Q: The target is a bacterial GIY-YIG domain-containing protein, with this sequence: MLRGSKWIDIEHNPSHKGFGVYRIRLANSKGSQIEIPRFLDKDKDGILLIGRSKDLEKRIKCFRGAMKGKRCAHSEGQRLRLIIESTNFNRNYRYKIQYSFRRLQNEGQIQKAEERLLKGYFRKYGEPPPLNNNLPNKDKRKRKR

The starting minibinder is: MSKLIKIIEKALEKGNIVEAKIEKYEAESNGKLFNVYIVHVKTKDGKKYKRIGVSEPDEDASGALLEPL

The predicted pose of the binder on its target:
């Protein structure tokens, strides 16, 4: 079982510019996770997104910017913003977005780690985290963009 | 069909939900188009929920965030 960092407010940068995997969660104003209902069970960890990056600091900054409406190429942050703007999801500014990450050494390692986390999540809940749209899949799920 | 439909069908098959209705519309954020799905869900104990899914036009929505009230 690989260790991750403590949960860090999205407003704070990770002290890591290299390879890693990360999770993003929903939390209340006191920093405790908020459960997210899934079809098969409750996600008591409140996971919104599982991802990987070759540059963790840049990825977290870009997600933060995208969720706030800045022009960043980070679809998952844009999706979160759209959910917030298009619904009554949370008019209360008392929620927080937090992340946890784990440092890894290279592209192969982060790809395998992300895949393992996503597959574990899907096995438990029957669906990916809310901001992930795809499971890891070698069957031509490679992105061309 | 979309992965969202397959996920909902599995949840119906397992009995965790007994009814689901999907609404779809388009939205724009930072110059990018998205599909927004609202899934109206009824559970076996009679509770009703809404789930919101967002996807780009060329991908399936497979995650959905529960809980606008």
């Amino acid at each position: 079982m690989l260790r991750g960092s403590k949960w860090i407010d999205i407003e704070h940068n990770p002290s890591h510019k290299g390879f890693g995997v990360y999770r993003i969660r929903l939390a209340n104003s006191k920093g405790s996770q908020i459960e997210i209902p899934r079809f098969l069970d409750k996600d008591k960890d409140g996971i919104l997104l599982i991802g990987r990056s070759k540059d963790l600091e840049k990825r977290i900054k870009c997600f933060r910017g995208a969720m706030k409406g800045k022009r960043c190429a980070h679809s998952e942050g844009q999706r979160l913003r759209l959910i917030i703007e298009s619904t009554n999801f949370n008019r209360n500014y008392r929620y927080k977005i937090q992340y946890s990450f784990r440092r890894l050494q290279n592209e192969g390692q982060i790809q395998k780690a992300e895949e393992r986390l996503l597959k574990g999540y899907f096995r438990k809940y029957g669906e990916p985290p809310p901001l992930n749209n795809n499971l890891p899949n070698k069957d031509k799920r490679k992105r061309k963009r | 069909m979309s992965k969202l439909i397959k996920i909902i069908e599995k949840a119906l098959e397992k009995g965790n939900i007994v009814e689901a209705k999907i609404e779809k519309y388009e939205a724009e954020s930072n110059g990018k188009l998205f599909n927004v799905y609202i899934v109206h869900v009824k559970t076996k104990d009679g509770k009703k929920y809404k789930r919101i899914g967002v996807s780009e036009p060329d991908e399936d929505a497979s995650g959905a965030l529960l809980e606008p009230l």

A: All structures and effects described here are predictions from a structural model, plausible but unverified by measurement.

Q: Does Phe34Glu + Glu59Asp + Glu67Asp make this binder a better binder?

A: No, a worse one is predicted, with no reliable placement on the target. In the starting binder, Phe34 rests against the target's Gln78, Arg79 and Leu82, Glu59 forms a salt bridge with Arg79, and Glu67 has no consistent partner. Losing the ring or shortening the bridging side chain could each be costly.

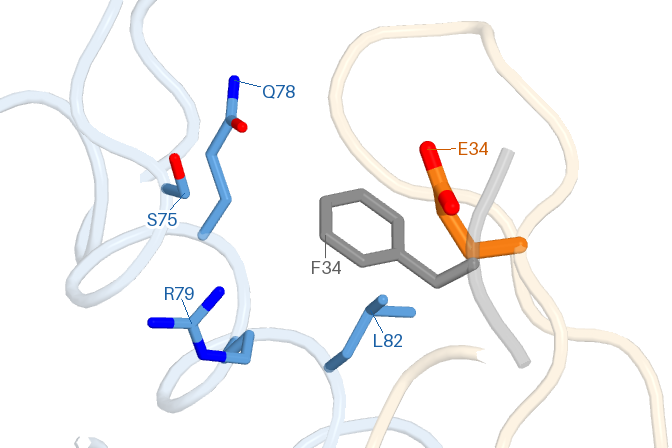
Phe34Glu overlaid on the earlier pose near Gln78, Arg79 and Leu82, with the old side chain gray, the new one orange and target residues blue. The close-ups each come from a single predicted structure, whose polar contacts are dashed; the discussion ignores those that don't recur across predictions.

Q: What does Ser29Leu + Ser55Tyr do to binding?

A: It strengthens predicted binding. On the binder's first strand, Ser29 meets only the target's Leu82, whereas leucine also reaches Gln78 and Arg81. Tyr55 lies against target Asn133, which serine only grazed. Either may help by covering more surface. This variant becomes the parent sequence, on which further substitutions build.

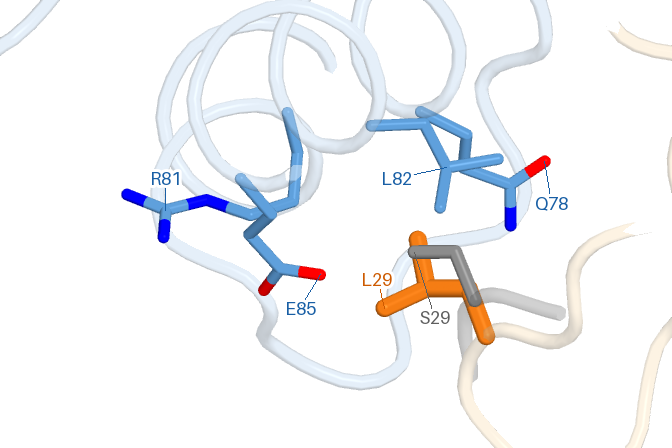
Ser29Leu beside target Gln78, Arg81 and Leu82.

Q: Statement: Ile7Val + Ala11Ile + Ser62Ala would impair recognition of the target. True?

A: True, recognition is predicted to suffer badly, and no dependable pose emerges. In the parent, helix residues Ile7 and Ala11 both touch the target's Phe39, while loop residue Ser62 meets Pro128. Reshaping the fit around Phe39 may be responsible, but the three effects cannot be separated.

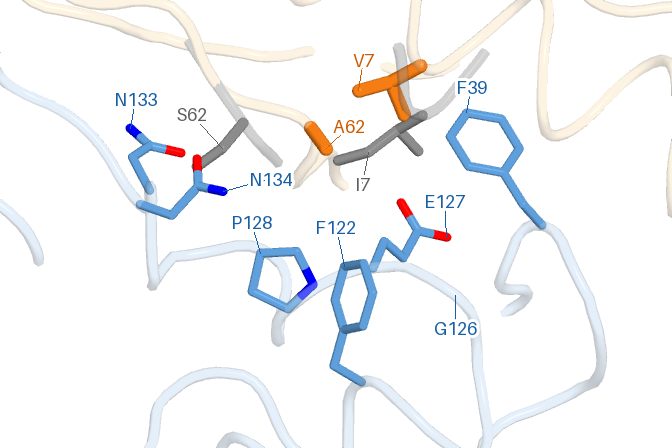
Ser62Ala and Ile7Val with target Phe39, Glu127, Pro128 and Asn133.

Q: Does Tyr25Arg + Val54Phe improve the binder?

A: No, the model makes it much worse and cannot place it convincingly. The parent's Tyr25 only skims target Ser86, but Val54, on the third strand, nestles against Arg79, Leu82 and Ile83. A phenyl ring may be too bulky there.

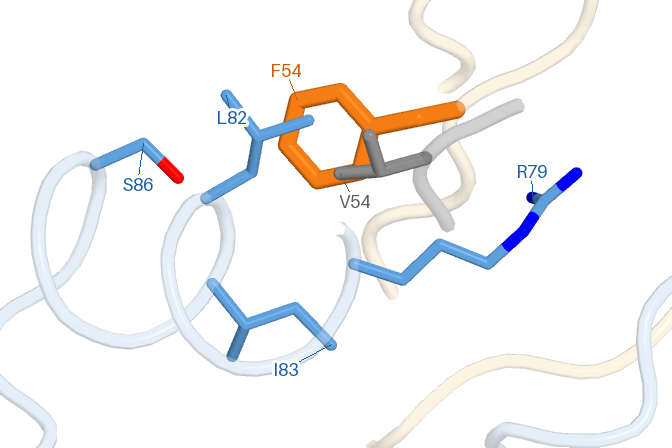
Val54Phe against target Arg79, Leu82 and Ile83.

Q: What does Glu59Ser do to binding?

A: It weakens binding in the prediction. The binder's loop residue Glu59 pairs with target Arg79 and hydrogen-bonds to Asn133. Serine, short and uncharged, keeps only a glancing contact with Asn133, so both charge and reach seem to matter.

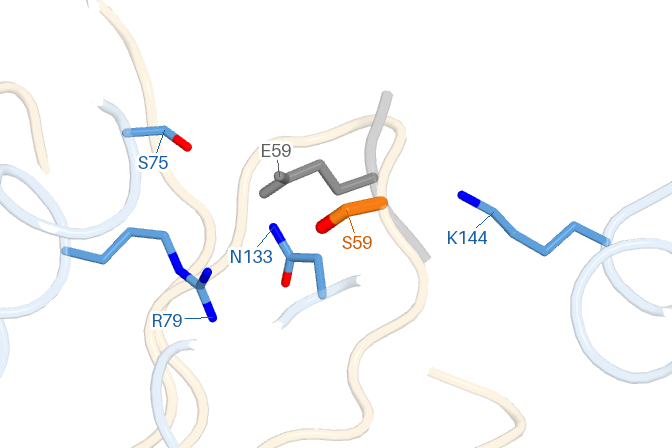
Glu59Ser near target Arg79 and Asn133.

Q: Statement: Leu66Met + Glu67Met would impair recognition. True?

A: Not true; predicted recognition improves. On the fourth strand, Leu66 touches only target Pro37, while methionine adds Arg38 and Phe39. Met67 gives up glutamate's hydrogen bond to the target's Asn88 backbone, keeps Thr87 and gains Phe89 and Tyr93. Flexible, nonpolar chains plausibly suit these surfaces, and both join the parent sequence.

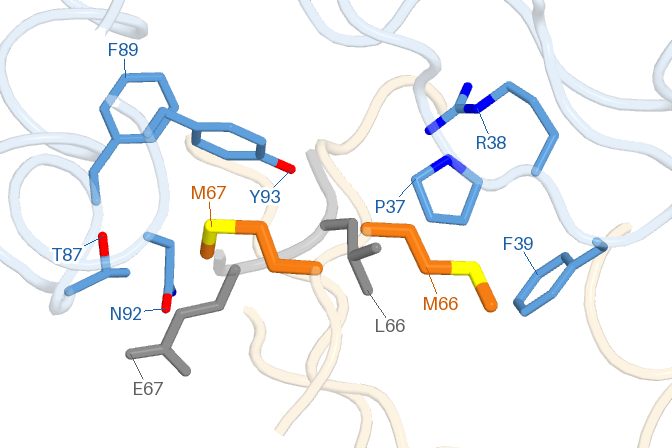
Leu66Met and Glu67Met with target Pro37, Arg38, Phe39, Thr87, Phe89 and Tyr93.

Q: Does Ser62Arg + Met66Val make a better binder?

A: No, a far worse one is expected. Arg62 trades serine's hydrogen bonds to target Asn133 for one to Asn134, and Val66 retains only Pro37. The binder's Ala64 also loses its backbone bond to target Pro130, suggesting that the loop is disturbed.

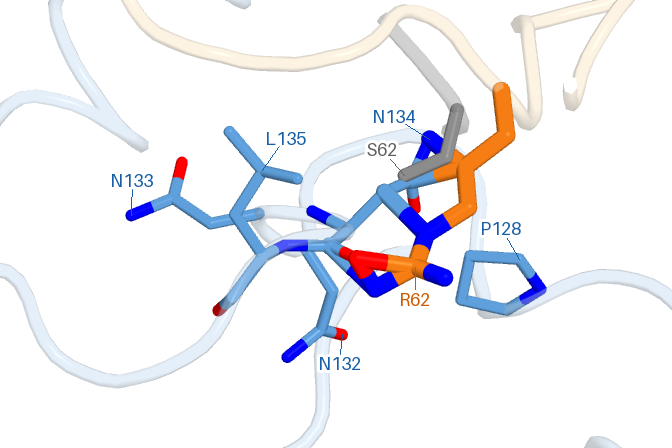
Ser62Arg near target Pro128, Asn133 and Asn134.

Q: What does Tyr55Ser + Glu59Asp do to binding?

A: It weakens modelled binding. Ser55 gives up most of tyrosine's contact with target Asn133, and Asp59 loses the Arg79 salt bridge and contact with Leu135. Aspartate keeps the charge but is one carbon shorter, apparently too short for the bridge.

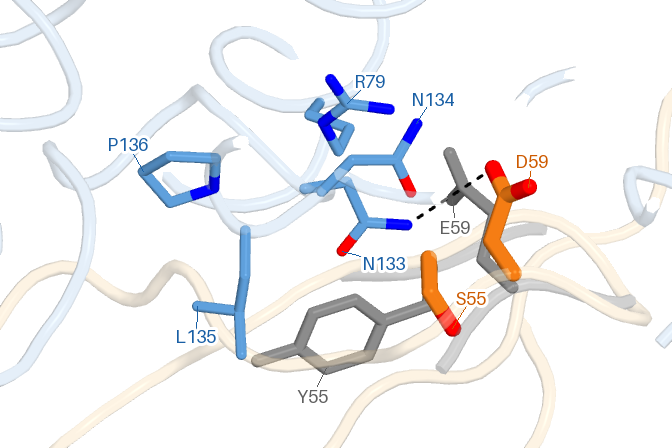
Glu59Asp and Tyr55Ser near target Arg79, Asn133 and Leu135.

Q: Statement: Gly53Ser + Tyr55Ala + Leu69Glu would impair recognition. True?

A: Not true; recognition is predicted to improve. Binder positions 53 and 69 have no lasting target contact before or after, and Ala55 only brushes Asn133. Binder Glu59 regains a hydrogen bond to Asn133 while Ser62 loses one, so the contacts offer no clear explanation. Tyrosine at 55 appears dispensable, and all three substitutions enter the parent sequence.

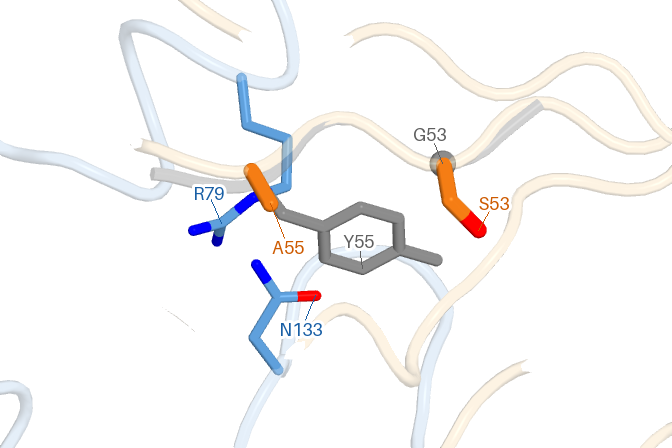
Tyr55Ala and Gly53Ser with target Arg79 and Asn133.

Q: Does Ala11Val + Lys32Arg + Leu65Val improve the binder?

A: No, it is predicted to be much worse, without a trustworthy pose. In the parent, Ala11 meets target Phe39, Lys32 hydrogen-bonds to Gln78, and Leu65 sits among Ile36, Ile83, Phe89 and Pro130. Valine might crowd Phe39 or underfill that hydrophobic pocket, though neither effect is isolated.

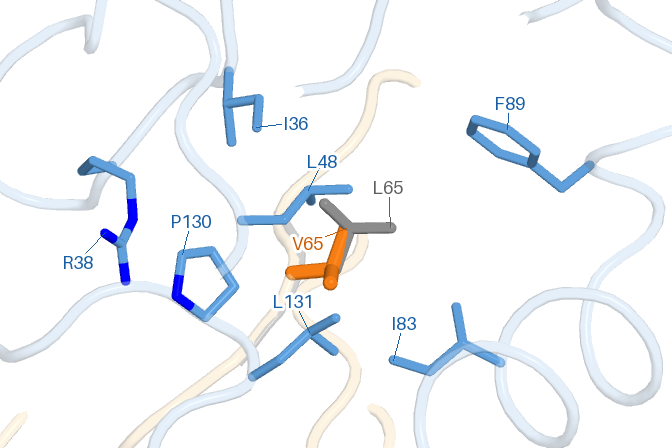
Leu65Val among target Ile36, Ile83, Phe89 and Pro130.

Q: What does Ile52Arg do to binding?

A: It sharply weakens predicted binding. Like isoleucine, arginine on the third strand touches target Ile83 and Thr87, but binder residues Tyr49, Leu65 and Met66 each lose a contact. A long, charged chain probably unsettles this largely nonpolar patch.

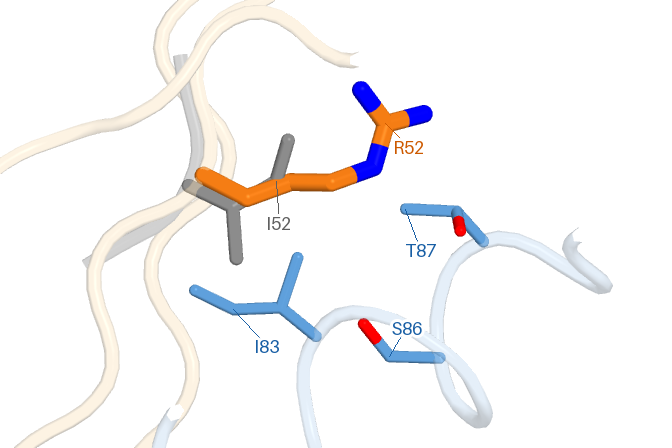
Ile52Arg beside target Ile83, Ser86 and Thr87.

Q: Statement: Ser62Ala alone would impair recognition. True?

A: Not true; the model shows better recognition. Alanine loses serine's side-chain hydrogen bond but keeps the backbone bond and close contact with target Asn133. The binder's Lys3 gains a bond to the Asn133 backbone, perhaps taking over from the hydroxyl, and Asn30 gains one to Arg71. Ala62 joins the parent sequence, and the earlier loss in the variant containing it more likely came from positions 7 and 11.

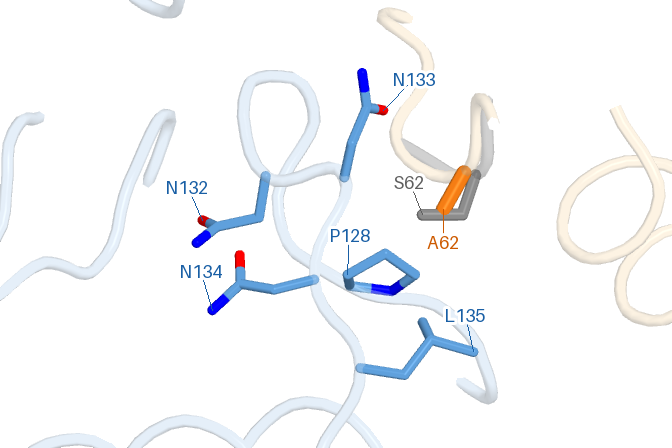
Ser62Ala beside target Pro128, Asn132 and Asn133.

Q: Does Ile7Val + Leu65Ile make a better binder?

A: No, a much worse one in the prediction. Val7 keeps target Phe39 but loses Glu127, and binder Lys3 loses its bond to Asn133. Ile65 touches the same four residues as leucine, though its branching may fit differently. Either substitution could be responsible.

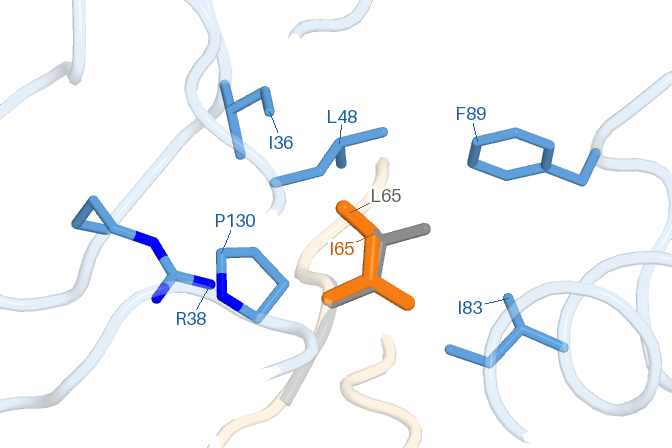
Leu65Ile among target Ile36, Ile83, Phe89 and Pro130.

Q: What does Met66Leu do to binding?

A: It greatly weakens computed binding. Leucine keeps target Pro37 and Arg38 and even adds Phe39, so local contacts do not explain the result. Farther away, binder Lys3 and Asn30 lose their recently gained hydrogen bonds. Unbranched methionine may let the whole binder settle better.

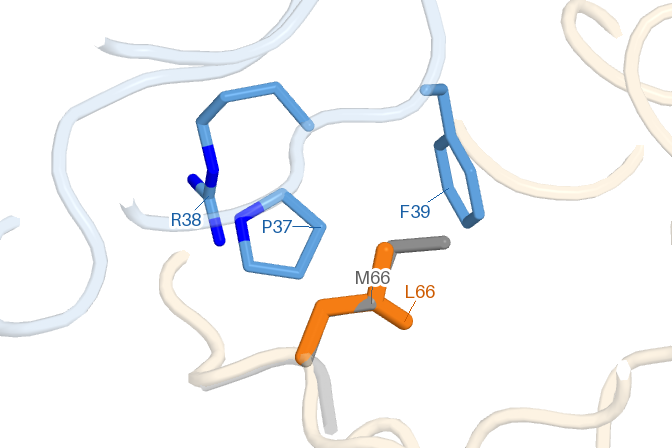
Met66Leu beside target Pro37, Arg38 and Phe39.

Q: Statement: Ala64Phe would impair recognition. True?

A: True, predicted recognition falls steeply. The backbone of loop residue Ala64 hydrogen-bonds to target Arg38 and Pro130. Phenylalanine keeps only the Arg38 bond and adds no stable contact, so its bulk probably prevents the two backbones from approaching closely.

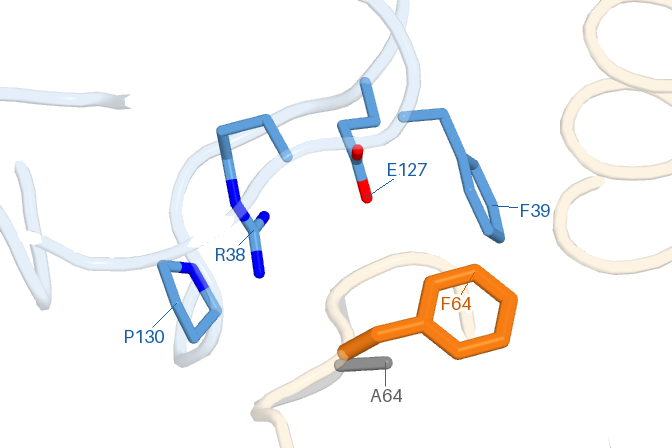
Ala64Phe near target Arg38, Phe39 and Pro130.

Q: Does Asp60Tyr improve the binder?

A: No, it is expected to be far worse. Loop residue Asp60 hardly meets target Asn133, while tyrosine reaches Leu135 and Asn137. However, binder Lys3 loses its bond to Asn133. Aspartate may help shape the loop, a role that extra contact would not replace.

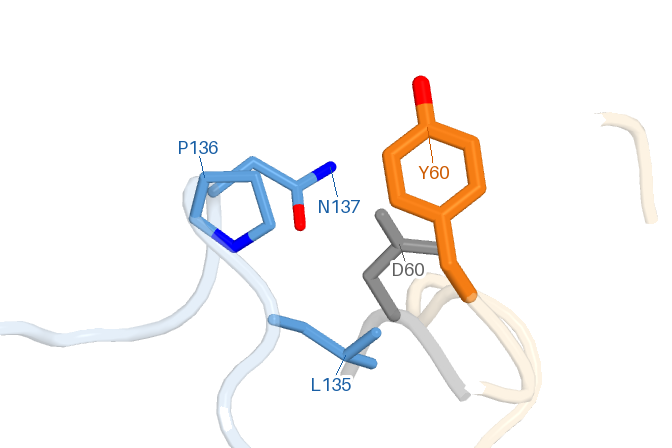
Asp60Tyr near target Leu135, Pro136 and Asn137.

Q: What does Asp60Tyr + Met66Glu do to binding?

A: It strongly weakens predicted binding. Here Tyr60 merely grazes target Asn133, and Glu66 abandons Pro37 and Arg38, forming no salt bridge despite its charge. Since Asp60Tyr is already damaging alone, glutamate's share is uncertain.

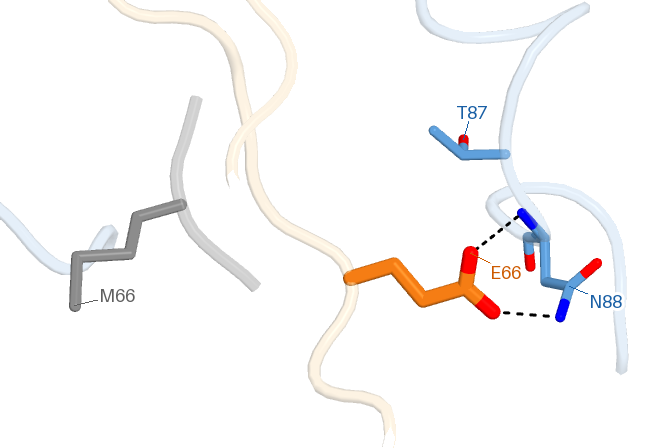
Met66Glu near target Thr87 and Asn88, with the old binder overlaid on the new pose.

Q: Statement: Val54Phe alone would impair recognition. True?

A: True, the predicted impairment is large. Phenylalanine still touches target Arg79 and Leu82, but loses Ile83 and the backbone bond to Asn133. The ring probably props the binder's strand away from the target helix, which could also account for the earlier result with Tyr25Arg.

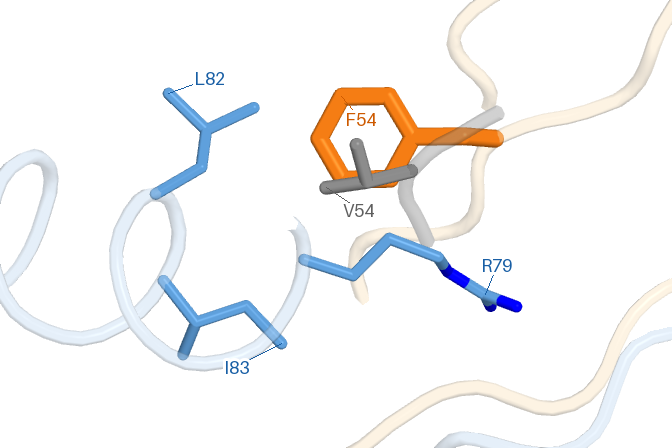
Val54Phe with target Arg79, Leu82 and Ile83.

Q: Does Phe34Thr make a better binder?

A: No, the model gives a far worse one. On the second strand, Phe34 covers target Gln78 and Leu82, whereas threonine holds no contact and the binder shifts. Together with the variant containing Phe34Glu, this suggests that a large nonpolar group anchors this edge.

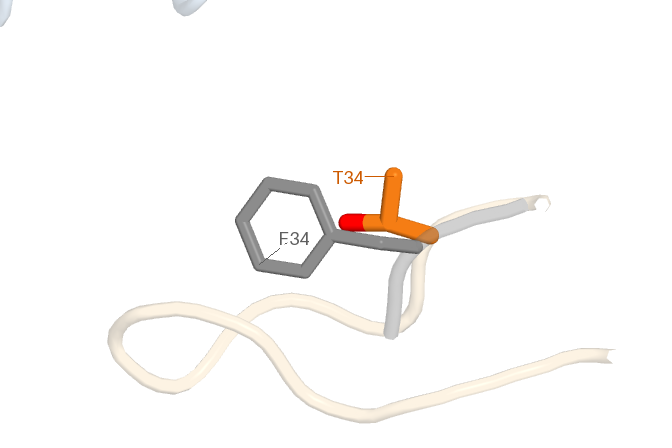
Phe34Thr with the old binder overlaid on the new pose, where no target residue is near enough to be drawn.

Q: Which design is best overall?

A: The parent sequence carrying Ser29Leu + Gly53Ser + Tyr55Ala + Ser62Ala + Leu66Met + Glu67Met + Leu69Glu. It is predicted to bind far better than the start, with a confidently modelled interface.

Its sequence is: MSKLIKIIEKALEKGNIVEAKIEKYEAELNGKLFNVYIVHVKTKDGKKYKRISVAEPDEDAAGALMMPE

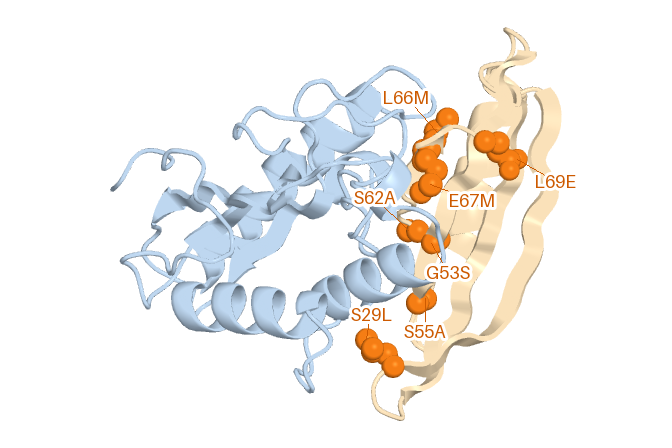
The whole final complex, with the target pale blue, the binder pale orange and side chains that differ from the start as orange spheres.

Q: What does this target want from a binder?

A: The predictions favor well-fitted nonpolar side chains. Binder residues Leu29, Phe34, Ile52 and compact Val54 cover the target helix around Leu82 and Ile83. Leu65 fills the neighboring pocket, Met66 lies along Pro37 and Arg38, and Ile7 and Ala11 meet Phe39, although positions 7, 11, 29 and 65 are only ever changed in combination.

In the binder's loop, the model prefers glutamate at 59 to reach target Arg79, aspartate over tyrosine at 60, and alanines at 62 and 64, where the backbone bonds to Asn133, Arg38 and Pro130.

The predictions argue against aromatic bulk at 54, 60 or 64, arginine at 52, shorter side chains at 59, a small polar residue at 34, and even the conservative exchange of methionine for leucine at 66.